The starting design is an antibody Fv that sits across the helices and strands of its target, an ester cyclase from Actinomycetes. Every verdict on binding comes from a prediction, and the structures too are computed rather than measured.

Target: MNDDNTKVFIRIHQAIETRDQAAIEKAIDEVIAPDVIFHAPMPSGMSGVQAMKNVWIVLLRAFPDIRVTIEDIIAEGDKVAYRSRVTGTHLGEYRGAEPTGRRVAYDEMFIVRYADGLAAEIWGVVDVYAQLRQIGLAE

Starting design: VH: QVQLQESGAEVMKPGASVKISCKATGYNFAVANFEWVKQRPGHGLEWIGEIKVLLELTYYNEKFKGKATFTADTSSNTAYMQLSSLTSEDSAVYYCAREYYEDYYWGQGTTLTVSS VL: DIELTQSPATLSVTPGDSVSLSCRASQSVALWLHWYQQKSHESPRLLIKYATESVSGIPSRFSGSGSGTDFTLSINSVETEDFGMYFCQQEFTLISTFGGGTKLEIK

Here is the predicted structure of the unmutated complex.
């Protein structure tokens, strides 16, 4: 139905497949509204765009082989919801921990509202507990 | 339970094209990613490529670029691989496979014979 | 493309022997290495995923080890049903590859 919003989402996915921070940041600048409302924990004073870029800096450092697998996409009206699974190997510093060499595989879910062809508002849930258990930072 | 049923054996002449099908039964076809694998008699497995059906993205082993083309039809729950400009080197068993939550499901194989 | 080299090409053993099959990658694949068994006239069957992880329904005599570039599939006390071909596969890159295979045969 709203193929244009799905295409915008796919642009970010393809950038993530490169595992290249510059390519991911370029895709964010192209498809995410500068004033995006990003409903996630983020550092004080950081814009939604800066927070999204910082997430990838952290993830690529910790999991340089990161892969995001899209498991489902539902588009309705001005929203796209998707479910994804993230995999990678803990090969760099993460949350103060030295690399463990352990594999992570955890689920994410997001709802994105689009306006004027750009992502304008993002809600998400990430299974951080599973991630942390897998690398030994939680019980 | 996910099952993959491939189309039947094919005998083709050099220079022709063939389209091999892989019908999925079970849940979540629209979100399926299908891989295609070639195996010549007495040889190992060759990865041909993958189609991400939901995203409409295709990835090909360089050896098969221009040889293989992937499509999918969500209305019939069927993935397709077309092989073009057939030669005797294309004679093989062709498998489709699908990953689901880190388990792999394989079709039974389609035997293709290319003879003059 | 990442090349996977399996050795030996053929391994002749007696039931009850313990064996190790090698897979070497041309560059690091981290833990993105899977092992398959293929018996005559059958589709491949996944034995070990992500180098070391067990697969439901696979006998415990099968185990995997290694990371990076060097990987091993071990079969403790080979049974007659284990004879056939064994393949490794990497999924580190979007363009996946298989090794050439090891034939496990009765001595």
């Amino acid at each position: 139905m709203n193929d244009d919003n799905t295409k915008v989402f796919i642009r970010i996915h393809q950038a993530i497949e490169t595992r290249d921070q510059a390519a991911i940041e370029k895709a964010i600048d192209e498809v995410i509204a500068p004033d995006v409302i990003f409903h996630a924990p983020m550092p004080s004073g950081m814009s939604g765009v800066q927070a999204m870029k910082n997430v990838w800096i952290v993830l690529l450092r910790a999991f340089p082989d990161i892969r995001v697998t899209i498991e489902d996409i539902i588009a309705e009206g001005d929203k796209v919801a998707y479910r994804s699974r993230v995999t990678g190997t803990h090969l760099g510093e993460y949350r103060g921990a030295e690399p463990t060499g352990r594999r992570v595989a955890y689920d994410e879910m997001f709802i994105v509202r689009y306006a004027d062809g750009l992502a304008a508002e993002i809600w998400g849930v990430v299974d951080v507990y599973a991630q942390l258990r897998q690398i030994g930072l939680a019980e | 339970q996910v099952q993959l049923q491939e189309s039947g054996a094919e005998v083709m002449k050099p220079g022709a094209s063939v389209k091999i099908s892989c019908k999925a039964t079970g849940y979540n076809f629209a979100v399926a990613n299908f891989e295609w694998v070639k195996q010549r008699p007495g040889h190992g497995l060759e990865w041909i490529g993958e189609i991400k059906v939901l995203l409409e993205l295709t990835y090909y082993n360089e050896k098969f670029k221009g040889k293989a083309t992937f499509t999918a039809d969500t209305s019939s729950n069927t993935a397709y691989m077309q092989l073009s400009s057939l030669t005797s080197e294309d004679s093989a068993v062709y498998y489709c496979a699908r990953e689901y939550y880190e388990d792999y499901y394989w079709g039974q194989g389609t035997t293709l014979t290319v003879s003059s | 493309d990442i090349e996977l080299t399996q050795s030996p090409a053929t391994l002749s053993v007696t039931p009850g022997d313990s064996v190790s099959l090698s897979c070497r990658a041309s560059q690091s694949v981290a833990l993105w290495l899977h092992w398959y068994q293929q018996k005559s006239h059958e589709s491949p069957r996944l034995l070990i995923k992500y180098a070391t992880e067990s697969v439901s329904g696979i006998p415990s005599r099968f185990s995997g080890s290694g990371s990076g570039t060097d990987f091993t599939l071990s079969i403790n006390s080979v049974e007659t049903e284990d004879f056939g071909m064994y393949f490794c596969q990497q999924e580190f890159t979007l363009i996946s590859t298989f090794g050439g295979g090891t034939k496990l045969e009765i001595k």

Numbering is sequential along each chain. Antibody residues are marked heavy or light, and unmarked ones are the target's. Leucines in heavy CDR2 cover Ile10, Ile70 and Ile73, heavy Lys52 pairs with Glu17, and heavy CDR3 glutamates meet Arg85 and Arg103. Light Trp32 lies against Asp65, Arg67 and Thr87.

How do valine in place of heavy Tyr59, tyrosine in place of light Ala30 and phenylalanine in place of light Leu31 rate: helpful, harmful or neutral? The old tyrosine hydrogen-bonds to Glu17, the alanine grazes Asp65 and Thr89, and the leucine rests on Thr89.

Prediction: Harmful. Light Tyr30 reaches Pro64, Asp65 and Leu91, and light Phe31 keeps Thr89. These contacts may not repay the hydrogen bonds lost to Glu17 and, nearby, Arg67.

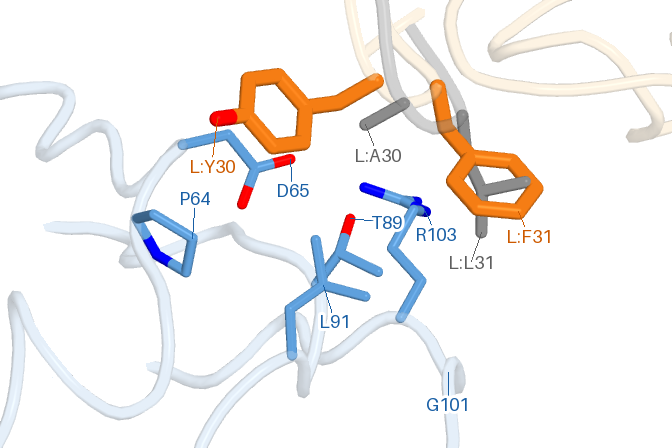
Light Ala30 to tyrosine and light Leu31 to phenylalanine near Asp65, Thr89 and Leu91, with old side chains gray, new ones orange and target residues blue. Dashes in these pictures mark polar contacts in a single prediction; a bond that most other predictions lack is treated as absent in the text.

Good or bad for binding: aspartate in place of heavy Tyr100 and valine in place of light Ala30? The tyrosine has no lasting contact, and the alanine grazes Asp65 and Thr89.

Prediction: Good, and this candidate becomes the parent sequence. Light Val30 settles against Thr89 and Leu91, while heavy Asp100 sits near the like-charged Glu71. The added nonpolar contact is a plausible cause, though neither swap is tested alone.

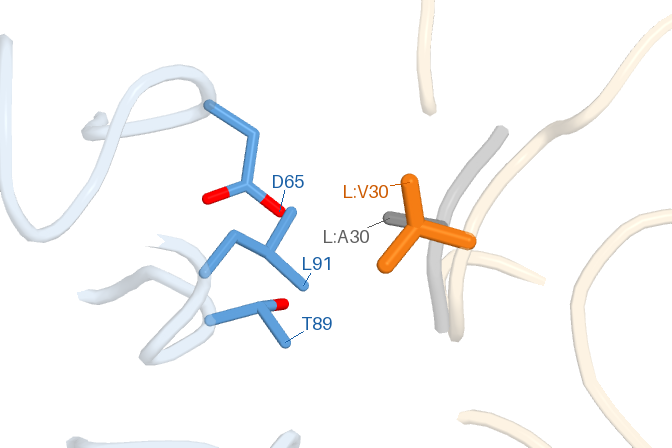
Light Ala30 to valine, beside Asp65, Thr89 and Leu91.

Are glycines in place of heavy Tyr59 and light Thr93 tolerated without loss of affinity? The tyrosine hydrogen-bonds to Glu17, and the threonine brushes Arg67.

Prediction: Yes, with affinity about unchanged, and the parent stays. Neither glycine holds a contact, suggesting that both side chains are dispensable.

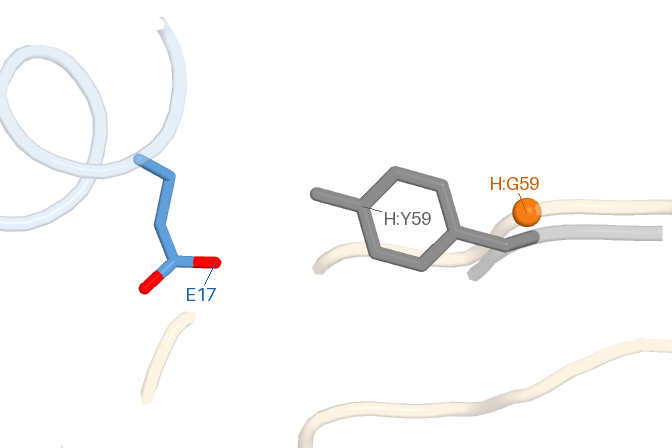
Heavy Tyr59 to glycine, beside Glu17.

Do arginine in place of heavy Asp100, lysine in place of heavy Tyr101 and leucine in place of light Phe92 help, hurt or change nothing? The aspartate lies near Glu71, the tyrosine contacts Glu71, Arg85 and Asp107, and the phenylalanine leans on Asp65.

Prediction: They help, and all three enter the parent sequence. The backbone of light Leu92 hydrogen-bonds to Arg19 and Arg67. Heavy Lys101 only skims Glu71, and heavy Arg100 approaches the like-charged Arg83. Less repulsion at Glu71 may contribute, but the credit cannot be divided.

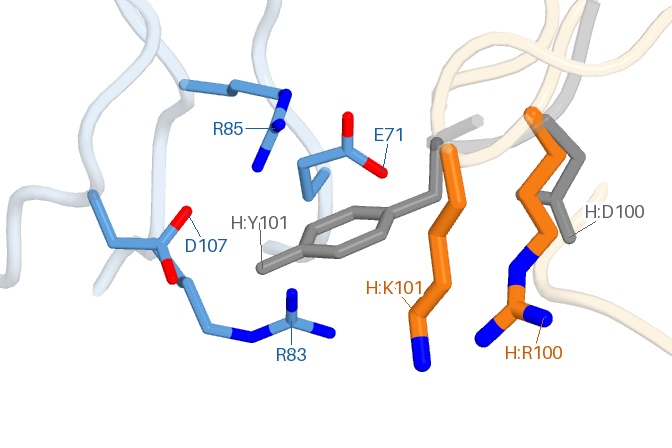
Heavy Tyr101 to lysine and heavy Asp100 to arginine, with Glu71, Arg83, Arg85 and Asp107.

Good or bad for binding: leucine in place of heavy Tyr27, asparagine in place of heavy Leu54 and glutamate in place of light Leu92? In order, the originals bond to Glu71 and Arg83; cover Ile10, Ile70 and Ile73; and make backbone bonds to Arg19 and Arg67.

Prediction: Very bad. Light Glu92 gains a salt bridge to Arg19 but loses Arg67, heavy Leu27 loses contact, and heavy Asn54 scarcely reaches the isoleucines. A polar amide probably suits that greasy patch poorly.

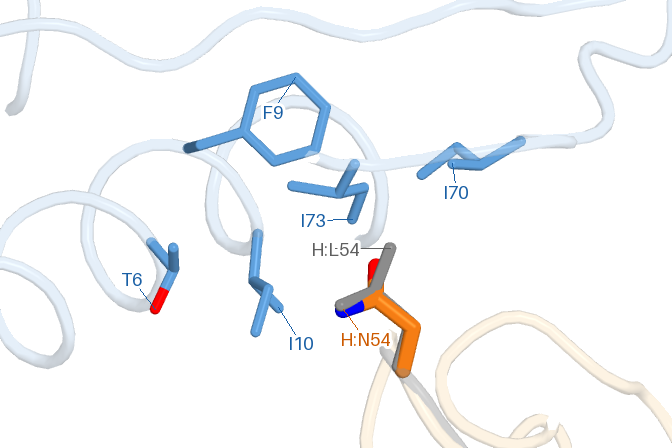
Heavy Leu54 to asparagine, near Ile10, Ile70 and Ile73.

Does affinity survive tyrosine in place of heavy Val31, arginine in place of heavy Leu55 and asparagine in place of light Tyr50? The valine lies along Ile70 through Ile73, the leucine against Ile10, His13 and Glu17, and the old tyrosine against Arg103.

Prediction: No, much is lost. The candidate cannot be placed reliably, so its contacts are unknown. Crowding at the strand and charge beside Ile10 are possible causes.

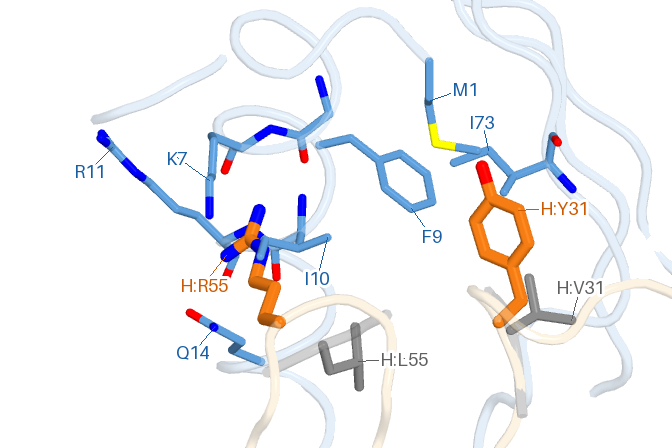
Heavy Leu55 to arginine and heavy Val31 to tyrosine, overlaid on the parent's pose near Ile10, Gln14 and Ile73.

Helpful, harmful or neutral: lysine in place of heavy Arg100 and tyrosine in place of light Glu91? The arginine sits near Arg83, and the glutamate's backbone bonds to Arg67.

Prediction: Neutral, so neither is kept. Heavy Lys100 grazes Glu71, and light Tyr91 retains the Arg67 bond, presumably because it needs only the main chain.

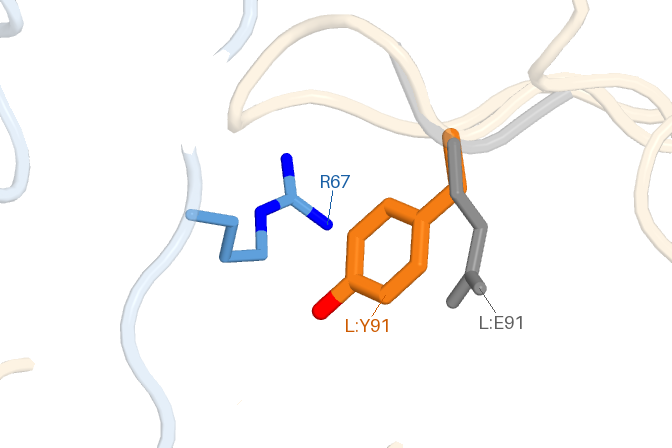
Light Glu91 to tyrosine, beside Arg67.

Good or bad for binding: threonine in place of heavy Asn28, tryptophan in place of heavy Leu54 and tyrosine in place of light Leu92? The asparagine bonds to Asp72, the heavy leucine covers the isoleucine patch, and the light leucine's backbone holds Arg19 and Arg67.

Prediction: Bad. Light Tyr92 keeps those bonds, but heavy Thr28 lets go of Asp72 and heavy Trp54 misses Ile10. Heavy Val31 also loses most of its strand contact, perhaps displaced by the bulky indole.

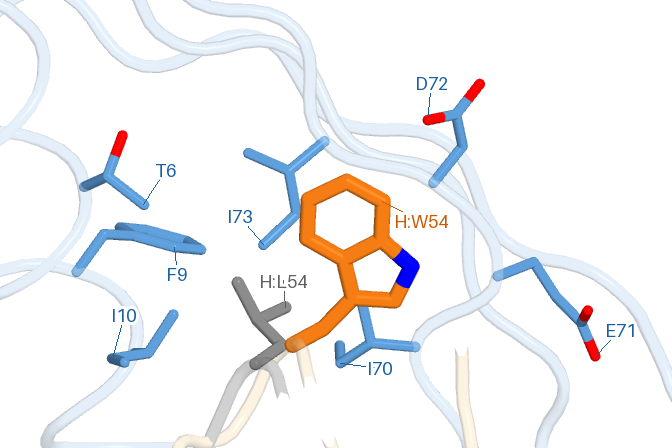
Heavy Leu54 to tryptophan, near Ile10 and Ile70 through Ile73.

Are tyrosine in place of heavy Lys52, histidine in place of heavy Leu54 and isoleucine in place of light Leu94 tolerated? The lysine pairs with Glu17, the heavy leucine covers the isoleucines, and the light leucine brushes Glu17.

Prediction: No, affinity falls sharply. No trustworthy arrangement emerges, so one can only infer that removing a salt bridge while making the patch contact more polar is costly.

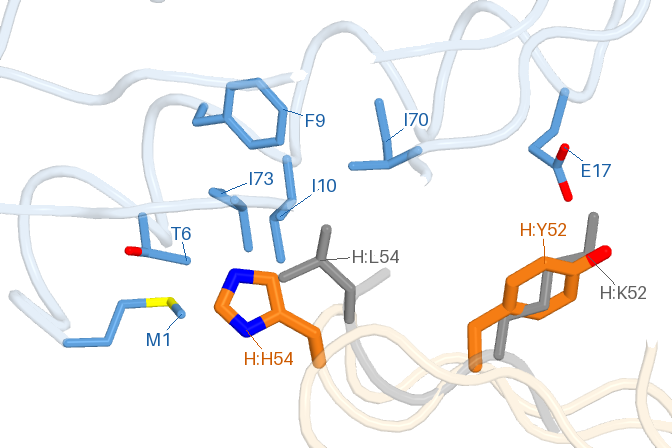
Heavy Leu54 to histidine and heavy Lys52 to tyrosine, overlaid on the parent's pose near Ile10, Glu17, Ile70 and Ile73.

How do tyrosine in place of light Leu92 and asparagine in place of light Leu94 rate? The first leucine makes backbone bonds to Arg19 and Arg67, and the second hardly meets Glu17.

Prediction: Neutral, and the parent stays. Both newcomers touch the target only lightly and the backbone bonds fade, so the contacts do not explain the tolerance.

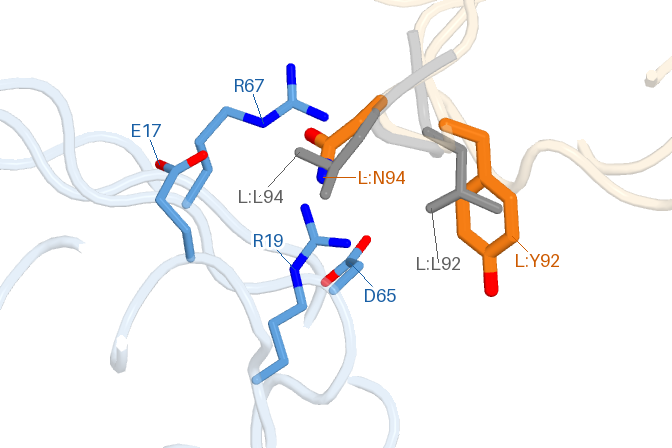
Light Leu92 to tyrosine and light Leu94 to asparagine, with Glu17, Arg19, Asp65 and Arg67.

Good or bad for binding: arginine in place of heavy Tyr59, serine in place of light Leu31 and isoleucine in place of light Glu91? The tyrosine bonds to Glu17, the leucine skims Thr89, Gly101 and Arg103, and the glutamate's backbone holds Arg67.

Prediction: Bad, despite a salt bridge from heavy Arg59 to Glu17. Light Ser31 stays marginal and light Ile91 keeps Arg67. Losses elsewhere, at Ile10 and Arg19, may outweigh the new pairing.

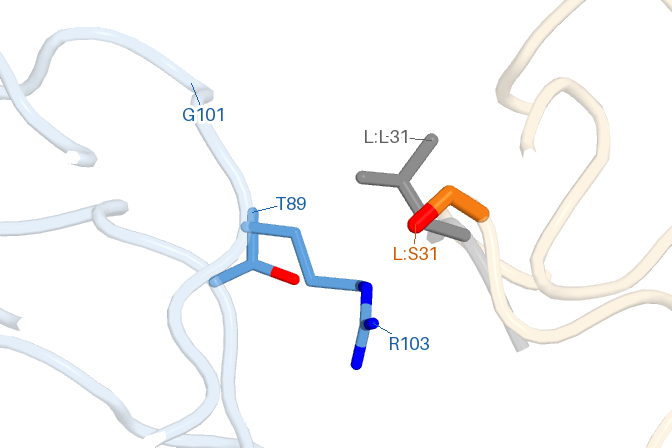
Light Leu31 to serine, near Thr89, Gly101 and Arg103.

Is affinity preserved with tyrosines in place of heavy Lys52 and heavy Leu55, and asparagine in place of light Val30? The lysine pairs with Glu17, the leucine presses on Ile10, His13 and Glu17, and the valine on Thr89 and Leu91.

Prediction: No, affinity drops. Heavy Tyr55 spreads to Ile70 and light Asn30 bonds to Asp65, but heavy Tyr52 hardly reaches Glu17. The lost salt bridge and valine contacts likely matter more than these gains.

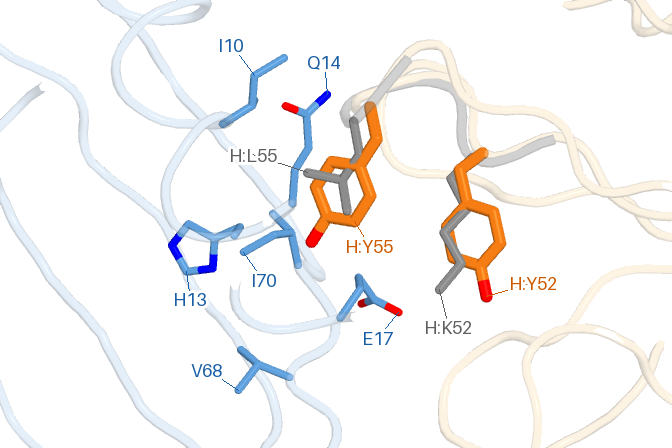
Heavy Leu55 and heavy Lys52 to tyrosines, with Ile10, His13, Gln14, Glu17 and Ile70.

Do tyrosine in place of heavy Arg100 and arginine in place of light Glu91 help, hurt or change nothing? The old arginine neighbors Arg83, and the glutamate's backbone bonds to Arg67.

Prediction: They hurt. Heavy Tyr100 finds no stable partner. Light Arg91 keeps the backbone bond but brings positive charge beside Arg67, which probably repels it.

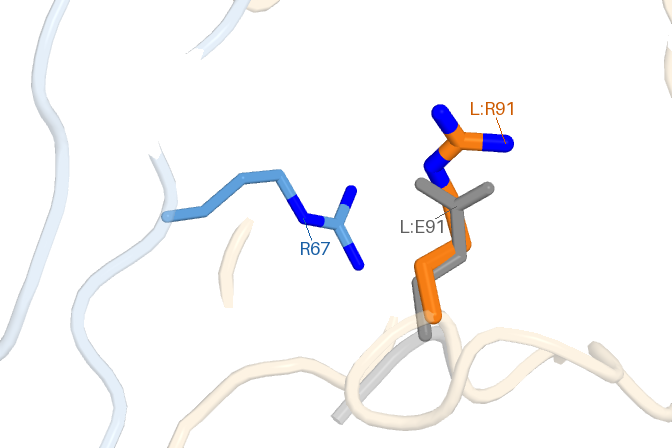
Light Glu91 to arginine, beside Arg67.

Good or bad for binding: glutamine in place of heavy Val31, isoleucine in place of heavy Leu57 and proline in place of light Leu31? The valine lines Ile70 through Ile73, the heavy leucine meets Gln14 and Glu17, and the light leucine skims Thr89, Gly101 and Arg103.

Prediction: Very bad. Both heavy replacements keep their partners and light Pro31 still grazes Thr89, which explains little. Reduced contact with Ile10 and a broken salt bridge from heavy Glu102 to Arg85 suggest a wider shift.

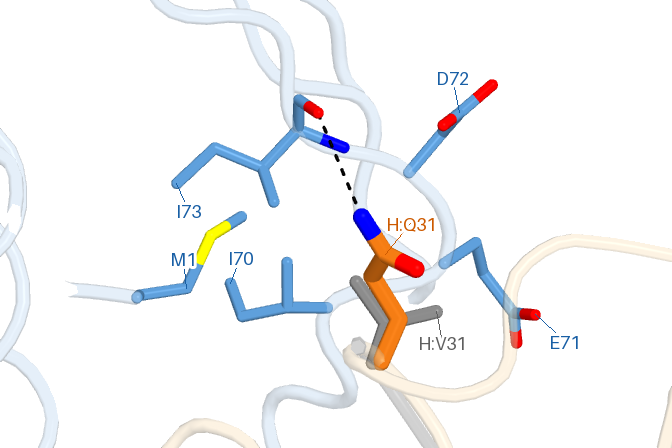
Heavy Val31 to glutamine, along Ile70 through Ile73.

Are glutamine in place of heavy Tyr27 and tryptophan in place of light Tyr50 tolerated without loss of affinity? The heavy tyrosine bonds to Glu71 and Arg83, and the light one rests on Arg103.

Prediction: Yes, with affinity about level, though neither is adopted. Heavy Gln27 loses contact, while light Trp50 keeps Arg103 and takes over Thr87 from light Trp32. Either both swaps are mild or they offset each other.

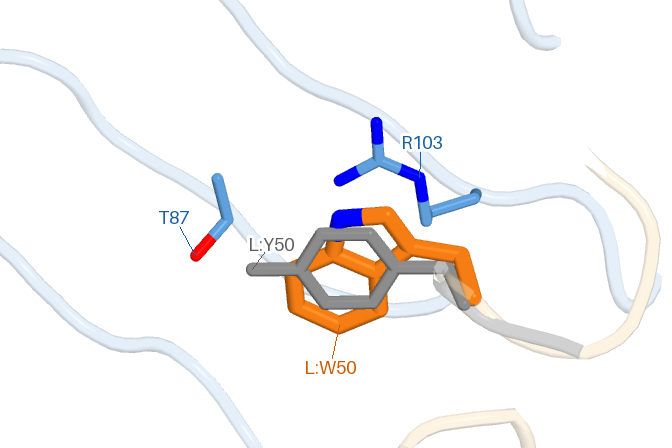
Light Tyr50 to tryptophan, beside Thr87 and Arg103.

Helpful, harmful or neutral: proline in place of heavy Val31, isoleucine in place of light Glu91 and aspartate in place of light Thr93? The valine lines Ile70 through Ile73, the glutamate's backbone holds Arg67, and the threonine brushes that arginine.

Prediction: Harmful. Light Ile91 keeps its bond and light Asp93 has no partner. Heavy Pro31 misses Ile73 and light Leu92 releases Arg19, either of which could contribute.

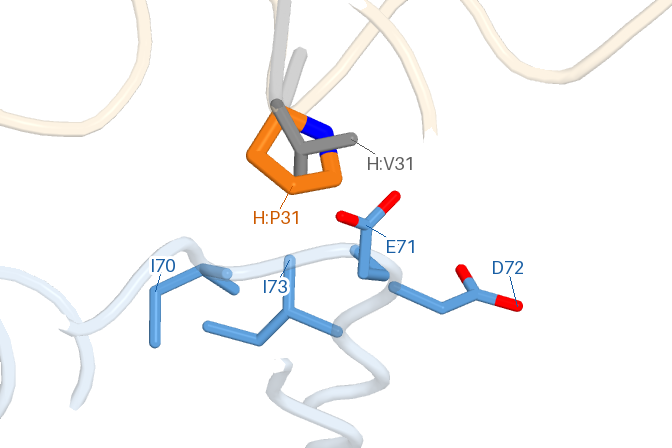
Heavy Val31 to proline, along Ile70 through Ile73.

The best design carries heavy Arg100, heavy Lys101, light Val30 and light Leu92, and is predicted to bind far better than the start: VH: QVQLQESGAEVMKPGASVKISCKATGYNFAVANFEWVKQRPGHGLEWIGEIKVLLELTYYNEKFKGKATFTADTSSNTAYMQLSSLTSEDSAVYYCARERKEDYYWGQGTTLTVSS VL: DIELTQSPATLSVTPGDSVSLSCRASQSVVLWLHWYQQKSHESPRLLIKYATESVSGIPSRFSGSGSGTDFTLSINSVETEDFGMYFCQQELTLISTFGGGTKLEIK

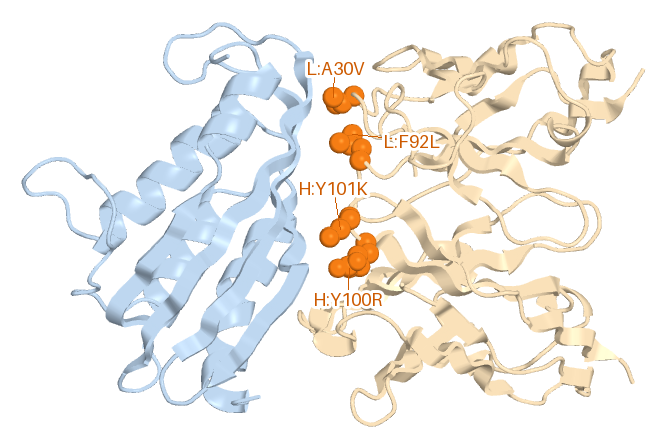
The final complex, with the target pale blue, the antibody pale orange and side chains changed from the start as orange spheres.

What does this target want from a binder? The predictions favor compact aliphatic side chains around Ile10, Ile70 and Ile73: valine at heavy 31 and leucines at heavy 54 and 55. Around them, the best design matches charges, with heavy Lys52 at Glu17, heavy Glu56 at Lys7, heavy Glu102 at Arg85 and Arg103, and light Glu53 at Arg103. The favored light chain offers a small nonpolar residue at 30, aromatics at 32 and 50, and backbone bonds from 91 and 92.

Heavy Tyr27, heavy Tyr59 and light Thr93 appear replaceable. The predictions disfavor polar or bulky residues at heavy 31 and 54, proline at heavy 31, losing the charge of heavy Lys52, and arginine at light 91. Since the swaps always come in groups, each of these preferences remains an inference.